Client: The target is a DUF6457 domain-containing protein from Actinomycetes.

Target sequence: MSTYPPGLDRWADELAPALGLSQADVPTEVLLDVTRDVAHAVLRPAGPITTYLIGLAVANGMSVEDAAARVHELVKAKEAG

Starting minibinder: SADKRLAKKQAKALLFAILTDILALVAKVAEDEEKGGSEELEKTKKDVKDFIKFALGIAAKVLTGKKSAKQVKKLVKKYLKYSMKLFDKAFKND

Modelled complex:
Amino acid sequence: MSTYPPGLDRWADELAPALGLSQADVPTEVLLDVTRDVAHAVLRPAGPITTYLIGLAVANGMSVEDAAARVHELVKAKEAG
Amino acid sequence: SADKRLAKKQAKALLFAILTDILALVAKVAEDEEKGGSEELEKTKKDVKDFIKFALGIAAKVLTGKKSAKQVKKLVKKYLKYSMKLFDKAFKND
Repeated sequence: MSTYPPGLDRWADELAPALGLSQADVPTEVLLDVTRDVAHAVLRPAGPITTYLIGLAVANGMSVEDAAARVHELVKAKEAG
Repeated sequence: SADKRLAKKQAKALLFAILTDILALVAKVAEDEEKGGSEELEKTKKDVKDFIKFALGIAAKVLTGKKSAKQVKKLVKKYLKYSMKLFDKAFKND
């Protein structure tokens, strides 16, 4: 379920190509969900480290969805412990 | 070379983080504005605007020349120092 402003996708569509990124690398809802999960479950400042590491995993051939799912699993494990 | 391949991956990761973090911060400010404005929110909006200028400056440096992995790593560290501080402020009430 999306909870982000409707204009954000349009901004992402303009910004991603300007940075040399494809639309496939920018599923806005998935990325925002991961960012919120990390901020709640880990630390507020952990978001940028997590987005950089997701970016590195993607650069090594992982899908954004797979990288996000792995982060989500780690967040769940941390909440349970 | 291995150094240049690593530098390219790190640069792509940094650009990805810049894009994602800008979108996350803009979305957070917009959500907070929908809940009602405050003096604290206006200060955060100013900080986000300044951060975007900084982040796009980092992106430009990455895009405008070949860099070694060490050079890109320095840009990553500079970026993360600022972005982590801003996330701490912007997501304070989450």

Consultant: Every structure and binding outcome here comes from prediction, and none has been measured.

Client: Taking the starting binder as the template, is binding preserved in the A13P+L15I variant?

Consultant: No, predicted binding is reduced. In the binder's first helix, Pro13 keeps alanine's contacts with the target's Tyr52, Gly55 and Leu56, and Ile15 sits closer to target Leu19 and Leu21 than leucine did. However, binder Lys9 loses target Ala59 and its hydrogen bond to Asn60, while binder Lys12 loses target Leu21. Proline lacks the backbone NH a helix needs and may disturb this stretch, though the trial cannot separate the two mutations.

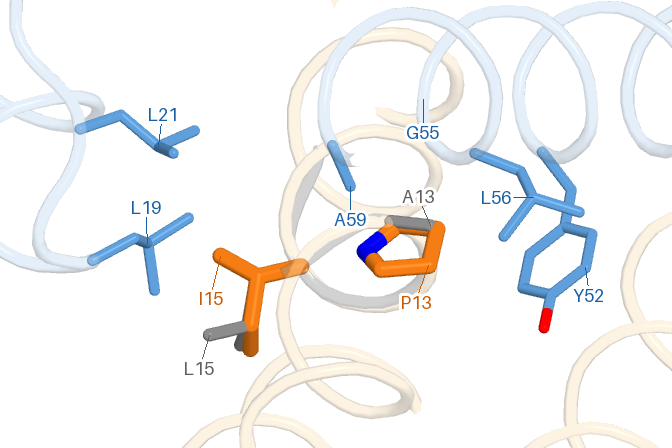
A13P+L15I near target Leu19, Leu21, Tyr52, Gly55 and Leu56, with old side chains gray, new ones orange and target residues blue. Dashes in these pictures mark polar contacts in a single prediction; the text goes by what most predictions agree on, which may be fewer bonds.

Client: How would you categorise K12D+L15F: affinity-enhancing, affinity-reducing or affinity-neutral?

Consultant: Affinity-neutral, by prediction. The short Asp12 only grazes target Leu21, where lysine's longer chain rested. Phe15 settles against target Leu19 and Leu21, which leucine hardly reached. The loss and gain may cancel, or neither may matter much. The template stays.

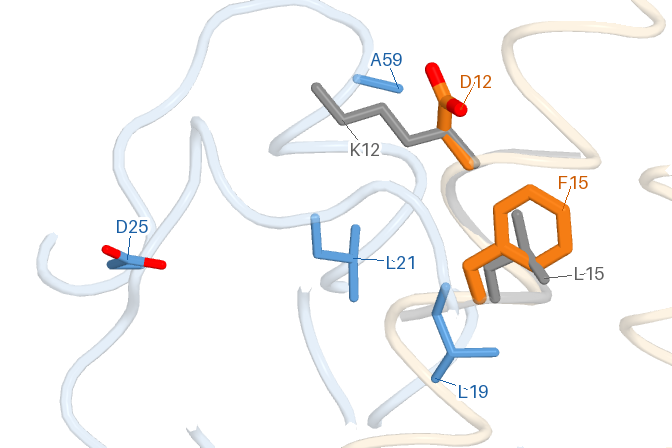
K12D+L15F with target Leu19, Leu21, Asp25 and Ala59.

Client: Is it correct to say that L14K+L19K outperforms the template?

Consultant: No, it is predicted to underperform badly, and no reliable bound structure emerges. In the template, binder Leu14 just brushes target Tyr52, whereas binder Leu19 nestles among the target's Leu15, Ala16, Leu21 and Val26. Burying a charge in that hydrophobic patch is the likelier cause, but neither lysine is tried alone.

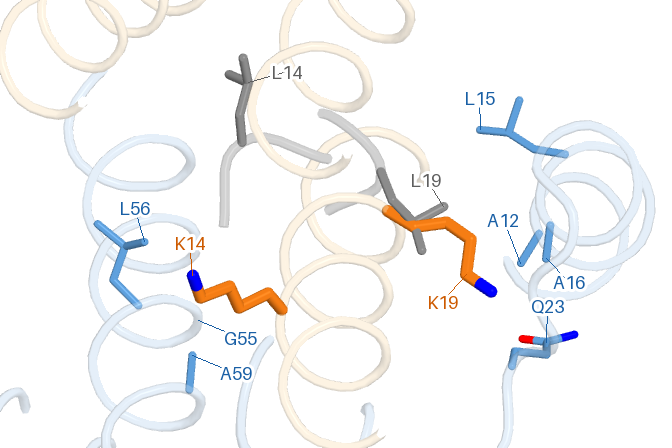
L14K+L19K with target residues including Leu15, Ala16, Gly55 and Leu56.

Client: If A13D were made, would binding suffer?

Consultant: Yes, predicted binding suffers severely, again without a dependable pose. Binder Ala13 fits its methyl group against the target's Tyr52, Gly55 and Leu56. Glycine has no side chain, so the helices can approach closely there. Aspartate probably brings both too much bulk and a charge with nothing to pair with.

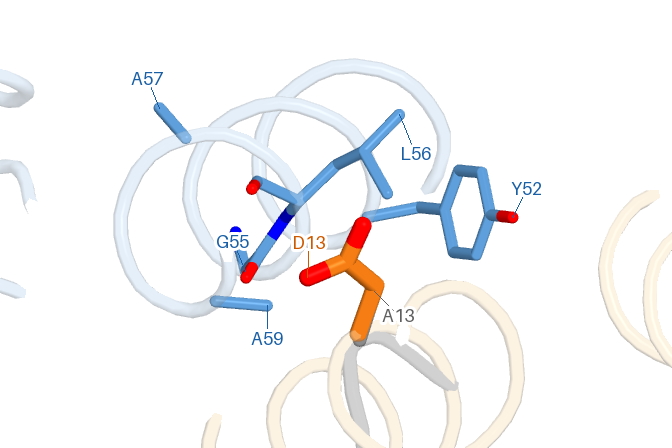
A13D laid onto the template's pose, with target Tyr52, Gly55, Leu56 and Ala59.

Client: Is binding impaired by D21N+V76A?

Consultant: No, it is predicted to be preserved. Like aspartate, binder Asn21 lies against target Pro48 and hydrogen bonds to Thr51, suggesting the charge is dispensable. In the third helix, the smaller Ala76 still touches target Tyr52, and binder Leu80 now joins it there. With no net gain, neither mutation is kept.

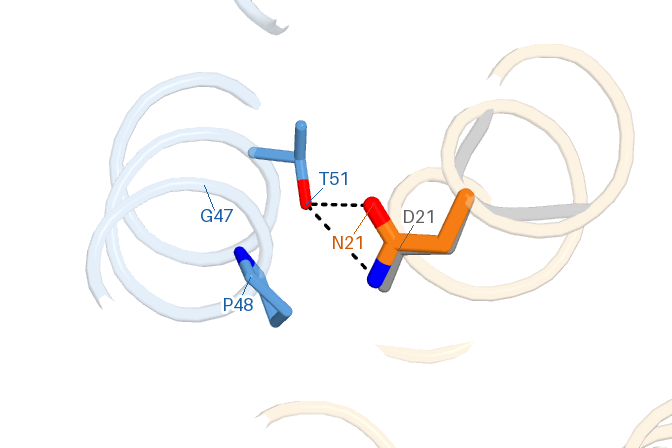
The D21N mutation with target Gly47, Pro48 and Thr51.

Client: Does the F16M variant preserve binding?

Consultant: It preserves and improves it in the prediction. Binder Phe16 contacted the target's Leu31, Ile54, Gly55 and Val64; methionine keeps Gly55 and trades the others for Leu21 and Val58. Further along the helix, binder Leu23 gains target Leu32 and binder Ala27 gains Pro5. A flexible chain may let this version of the helix seat more comfortably. F16M enters the template.

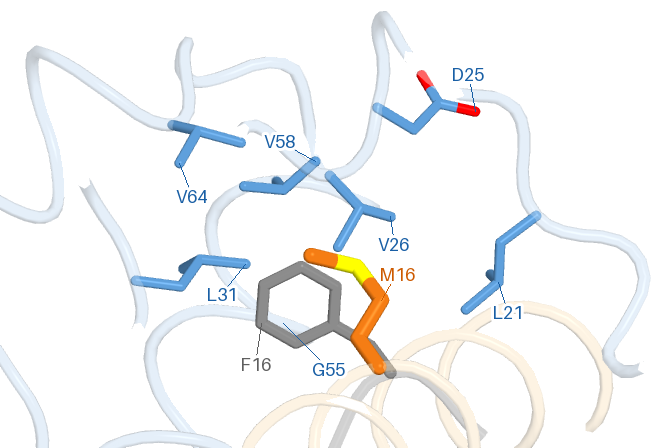
F16M with target Leu21, Leu31, Gly55, Val58 and Val64.

Client: Which category does E34K fall into?

Consultant: It is predicted to be affinity-neutral. Neither glutamate nor lysine at this first-helix position makes a lasting contact with the target, which is presumably why reversing the charge does so little. The template keeps Glu34.

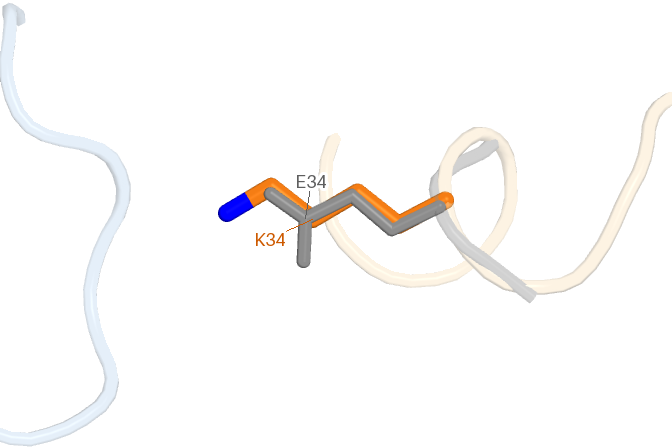
E34K, with no target residue close enough to be drawn.

Client: Does F87H+F91Y outperform the template?

Consultant: It does, according to the prediction. Both positions are in the third helix. Binder Phe87 touched the target's Thr35, Gly47 and Pro48, and histidine retains only Pro48. Tyr91 lies against target Ala39 and Arg44, as phenylalanine did. Meanwhile, binder Leu80 gains target Ile49 and Tyr52, and binder Met16 gains Val26. More polar rings may suit this partly polar region, but neither mutation can be credited alone. Both are carried forward.

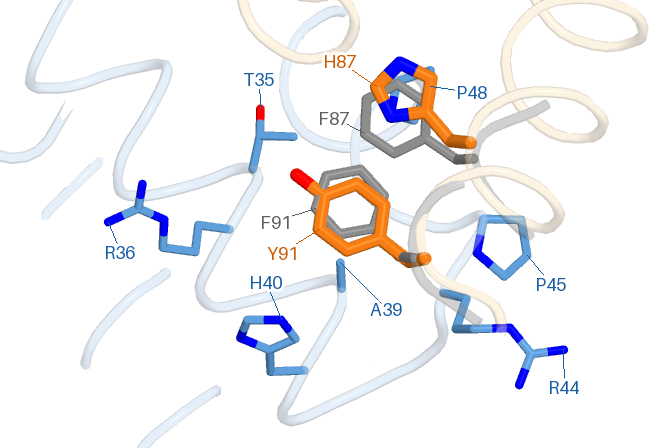
F87H+F91Y with target Thr35, Ala39, Arg44 and Pro48.

Client: Would binding suffer with M84Y?

Consultant: Yes, it is expected to suffer. Binder Met84, also in the third helix, spans the target's Pro45, Pro48 and Ile49. Tyrosine holds only Pro45, and a new contact between binder His87 and that proline apparently does not compensate. The rigid ring seems unable to follow the surface as methionine does, so Met84 stays.

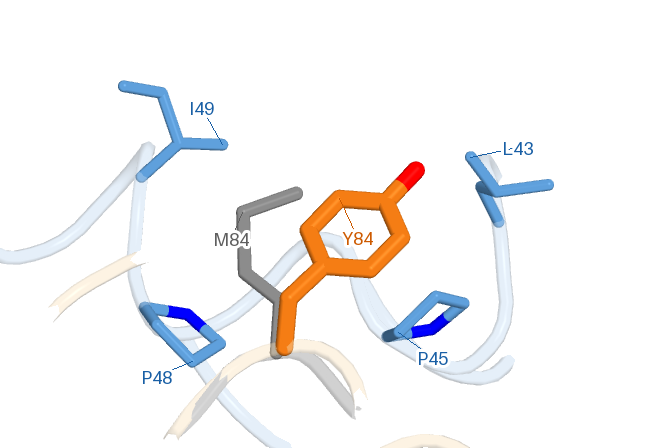
M84Y with target Leu43, Pro45, Pro48 and Ile49.

Client: Does T20V impair binding?

Consultant: Not at all; predicted binding is enhanced. In the middle of the first helix, valine contacts target Leu31 and Thr51 just as threonine did. Replacing a hydroxyl with a methyl keeps the shape and probably makes burial beside Leu31 easier. Binder Met16 also shifts from target Leu21 to Leu31, Thr51 and Ile54. The gain comes despite binder Asp21 losing its hydrogen bond to Thr51. T20V joins the template.

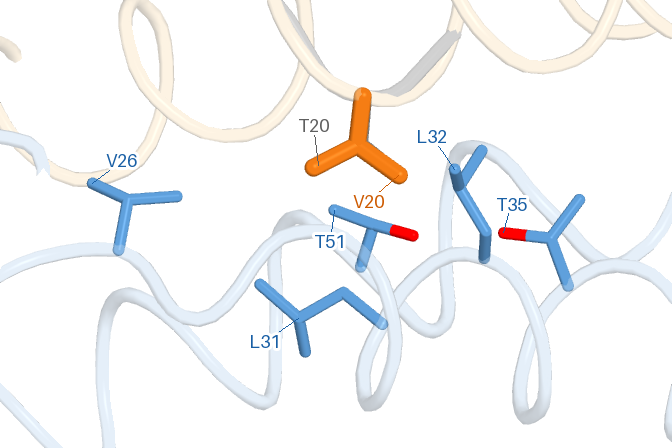
T20V with target Val26, Leu31, Leu32, Thr35 and Thr51.

Client: Is binding preserved with L14I?

Consultant: Yes, essentially preserved in the model. Binder Leu14 now rests on target Tyr52, and isoleucine does the same. The two have equal size and similar chemistry, and this contact appears indifferent to where the chain branches. The template is unchanged.

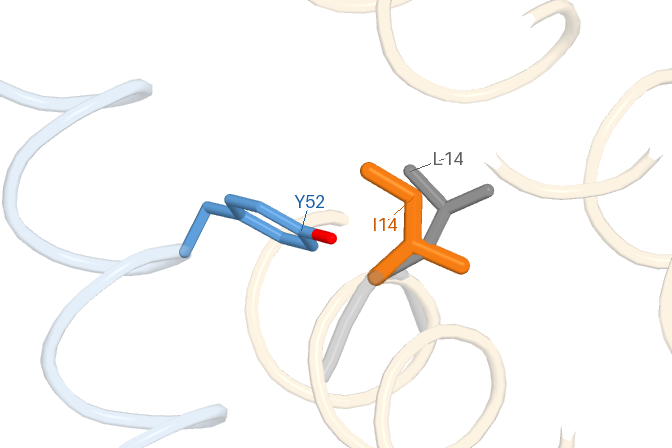
L14I beside target Tyr52.

Client: Is Q10L affinity-enhancing, affinity-reducing or affinity-neutral?

Consultant: The prediction is affinity-neutral. Binder Gln10 only skims target Tyr52 and Leu56, and leucine does no more than that. A hydrophobic side chain helps mainly when it becomes buried, and this position seems too peripheral. Gln10 remains.

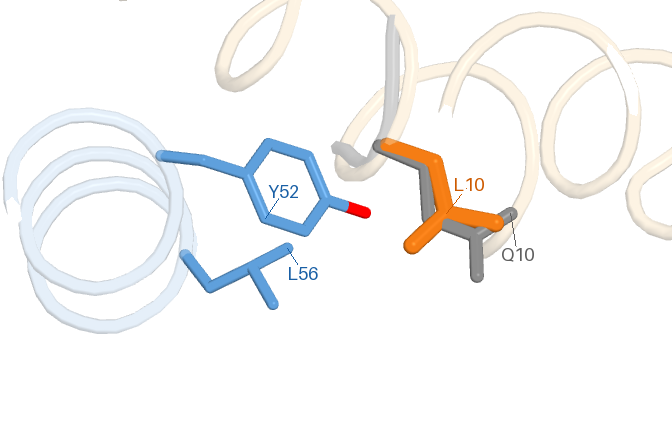
Q10L with target Tyr52 and Leu56.

Client: Would it be correct to say V76T beats the template?

Consultant: No, predicted performance is on par. Binder Thr76 keeps valine's contact with target Tyr52, and nothing else changes. The reverse exchange helped at binder position 20, so position 76 is probably less sensitive to polarity. Valine stays.

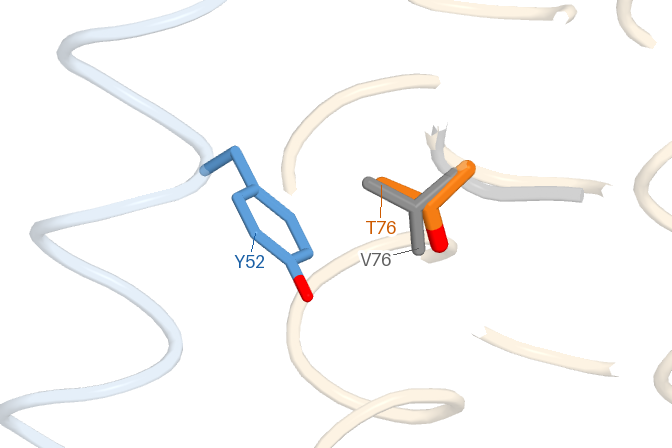
V76T beside target Tyr52.

Client: If M16F were made on the current template, would binding suffer?

Consultant: No, it is predicted to hold steady. Binder Met16 now touches the target's Val26, Leu31, Thr51, Ile54 and Gly55. Phenylalanine keeps Leu31, Ile54 and Gly55, loses the other two and regains Val64. Methionine's earlier advantage does not reappear, so it may depend on the rest of the binder, which has since changed at positions 20, 87 and 91. Met16 is retained.

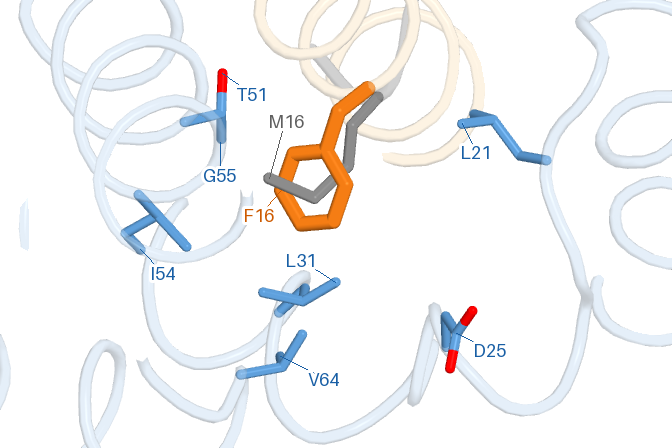
M16F with target Leu31, Thr51, Ile54, Gly55 and Val64.

Client: Is binding impaired by D21N on its own?

Consultant: No, the prediction has it preserved. Binder Asn21 stays against target Pro48 and restores the hydrogen bond to Thr51, while binder Met16 loses touch with that threonine. Neither the charge nor this bond appears decisive, and the template keeps Asp21.

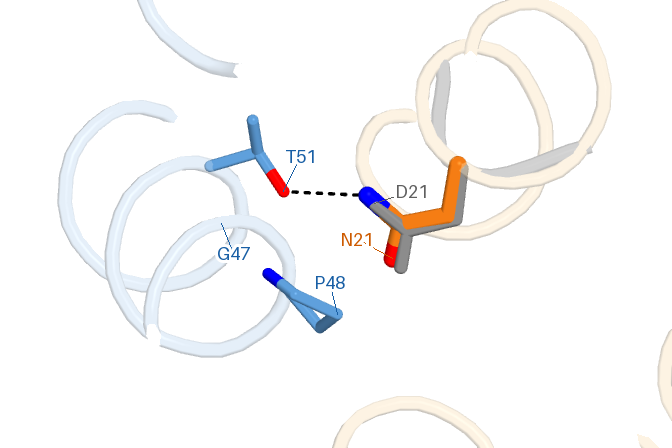
D21N with target Gly47, Pro48 and Thr51.

Client: Does binding survive in the M16L variant?

Consultant: Yes, computed binding is essentially preserved. Binder Leu16 keeps target Val26 and Leu31 but gives up methionine's contacts with Thr51, Ile54 and Gly55. Those losses cost surprisingly little. All three hydrophobic residues tried here reach target Leu31 on this template, which may be enough. The mutation is not adopted.

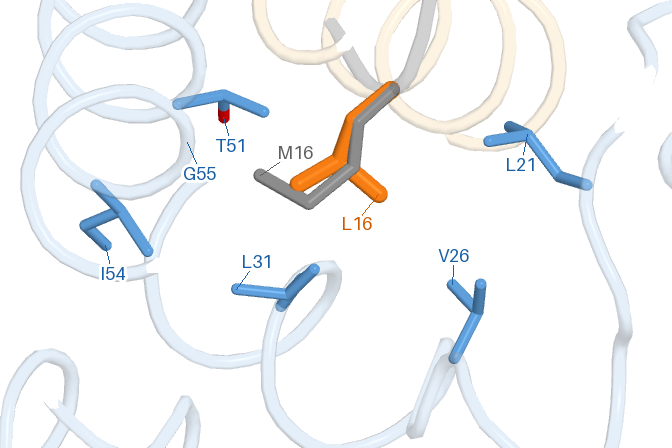
M16L with target Val26, Leu31, Thr51, Ile54 and Gly55.

Client: How would you categorise S83A?

Consultant: As affinity-neutral in the prediction. Binder Ser83 sits against target Pro48 from the third helix, and alanine keeps that contact. Serine has no hydrogen bond to the target to lose, so a small side chain seems sufficient, with or without the hydroxyl. The template stands.

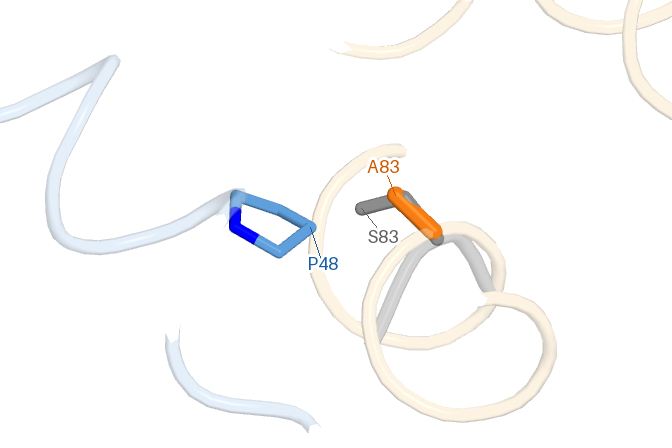
S83A beside target Pro48.

Client: Is it correct that A13Y outperforms the template?

Consultant: No, it is predicted to do far worse. Binder Tyr13 still touches target Tyr52 and Gly55, but trades alanine's Leu56 contact for Ala59. Binder Lys9 loses its hydrogen bond to target Asn60, and binder Met16 loses Thr51 and Ile54. The large ring probably wedges the helices apart. Together with the aspartate and proline variants, this suggests a tight site suited to a small, helix-friendly residue. Ala13 stays.

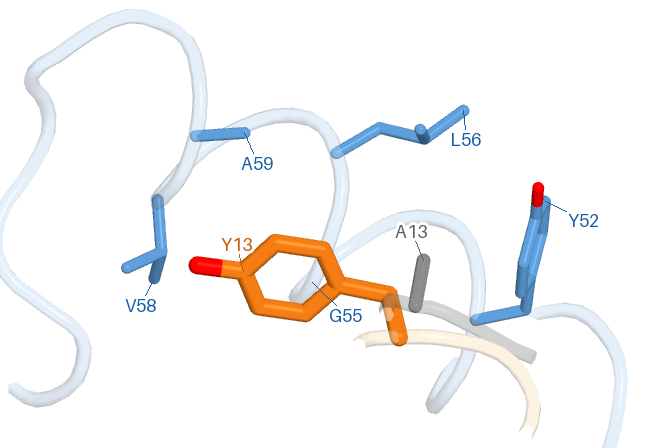
A13Y with target Tyr52, Gly55, Leu56, Val58 and Ala59.

Client: Would L23W make binding suffer?

Consultant: Yes, the predicted loss is large. Binder Leu23 sits among the target's Leu8, Trp11, Ala12, Thr28 and Leu32. Tryptophan keeps most of these but swaps Trp11 for Tyr4. On either side, binder Leu19 loses target Leu19 and binder Ala27 loses target Pro5. The indole likely overfills a pocket that leucine already fits, so it is not kept.

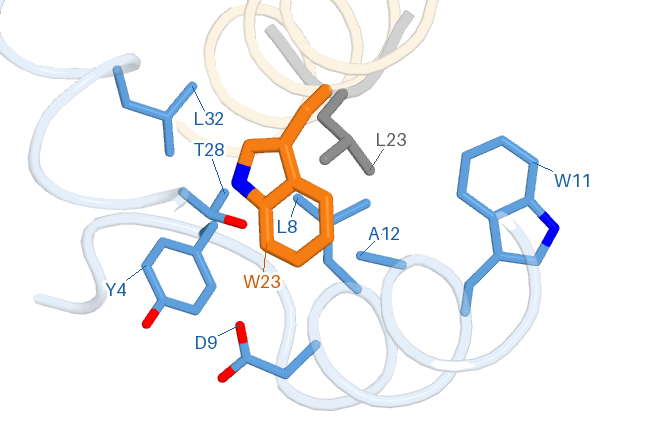
L23W with target Tyr4, Leu8, Trp11, Ala12, Thr28 and Leu32.

Client: Which design is best overall?

Consultant: The template carrying F16M+T20V+F87H+F91Y. It is predicted to bind far better than the starting design, and its modelled interface is a confident one.

Final sequence: SADKRLAKKQAKALLMAILVDILALVAKVAEDEEKGGSEELEKTKKDVKDFIKFALGIAAKVLTGKKSAKQVKKLVKKYLKYSMKLHDKAYKND

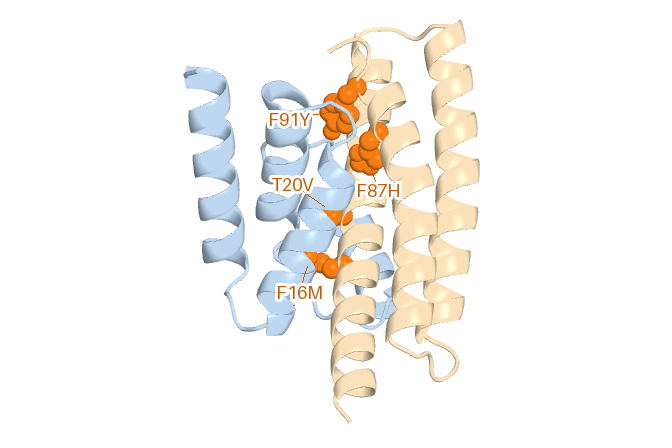
The final complex, with the target pale blue, the binder pale orange and the side chains that differ from the start as orange spheres.

Client: What does this target want from a binder?

Consultant: The predictions favor a closely fitted hydrophobic face on the binder's first helix. That means alanine at 13 against target Gly55, leucine at 19 in the patch around target Leu21 and Val26, valine rather than threonine at 20 beside target Leu31, and leucine at 23 in the pocket by target Trp11. Position 16 accepts methionine, phenylalanine or leucine in the final design.

On the third helix, they favor a flexible methionine at 84 across the target's Pro45, Pro48 and Ile49, and His87 with Tyr91 as a pair. Binder Glu31 and Asp88 form modelled salt bridges with target Arg36 and Arg44, respectively, though no trial tests their worth. Binder positions 10, 21, 34, 76 and 83 tolerate the changes tried but gain nothing.

The things to avoid are charge or bulk at binder position 13, tryptophan at 23 and tyrosine at 84. Proline at 13 and lysine at 19 also look unfavorable, although each is seen only alongside a second mutation.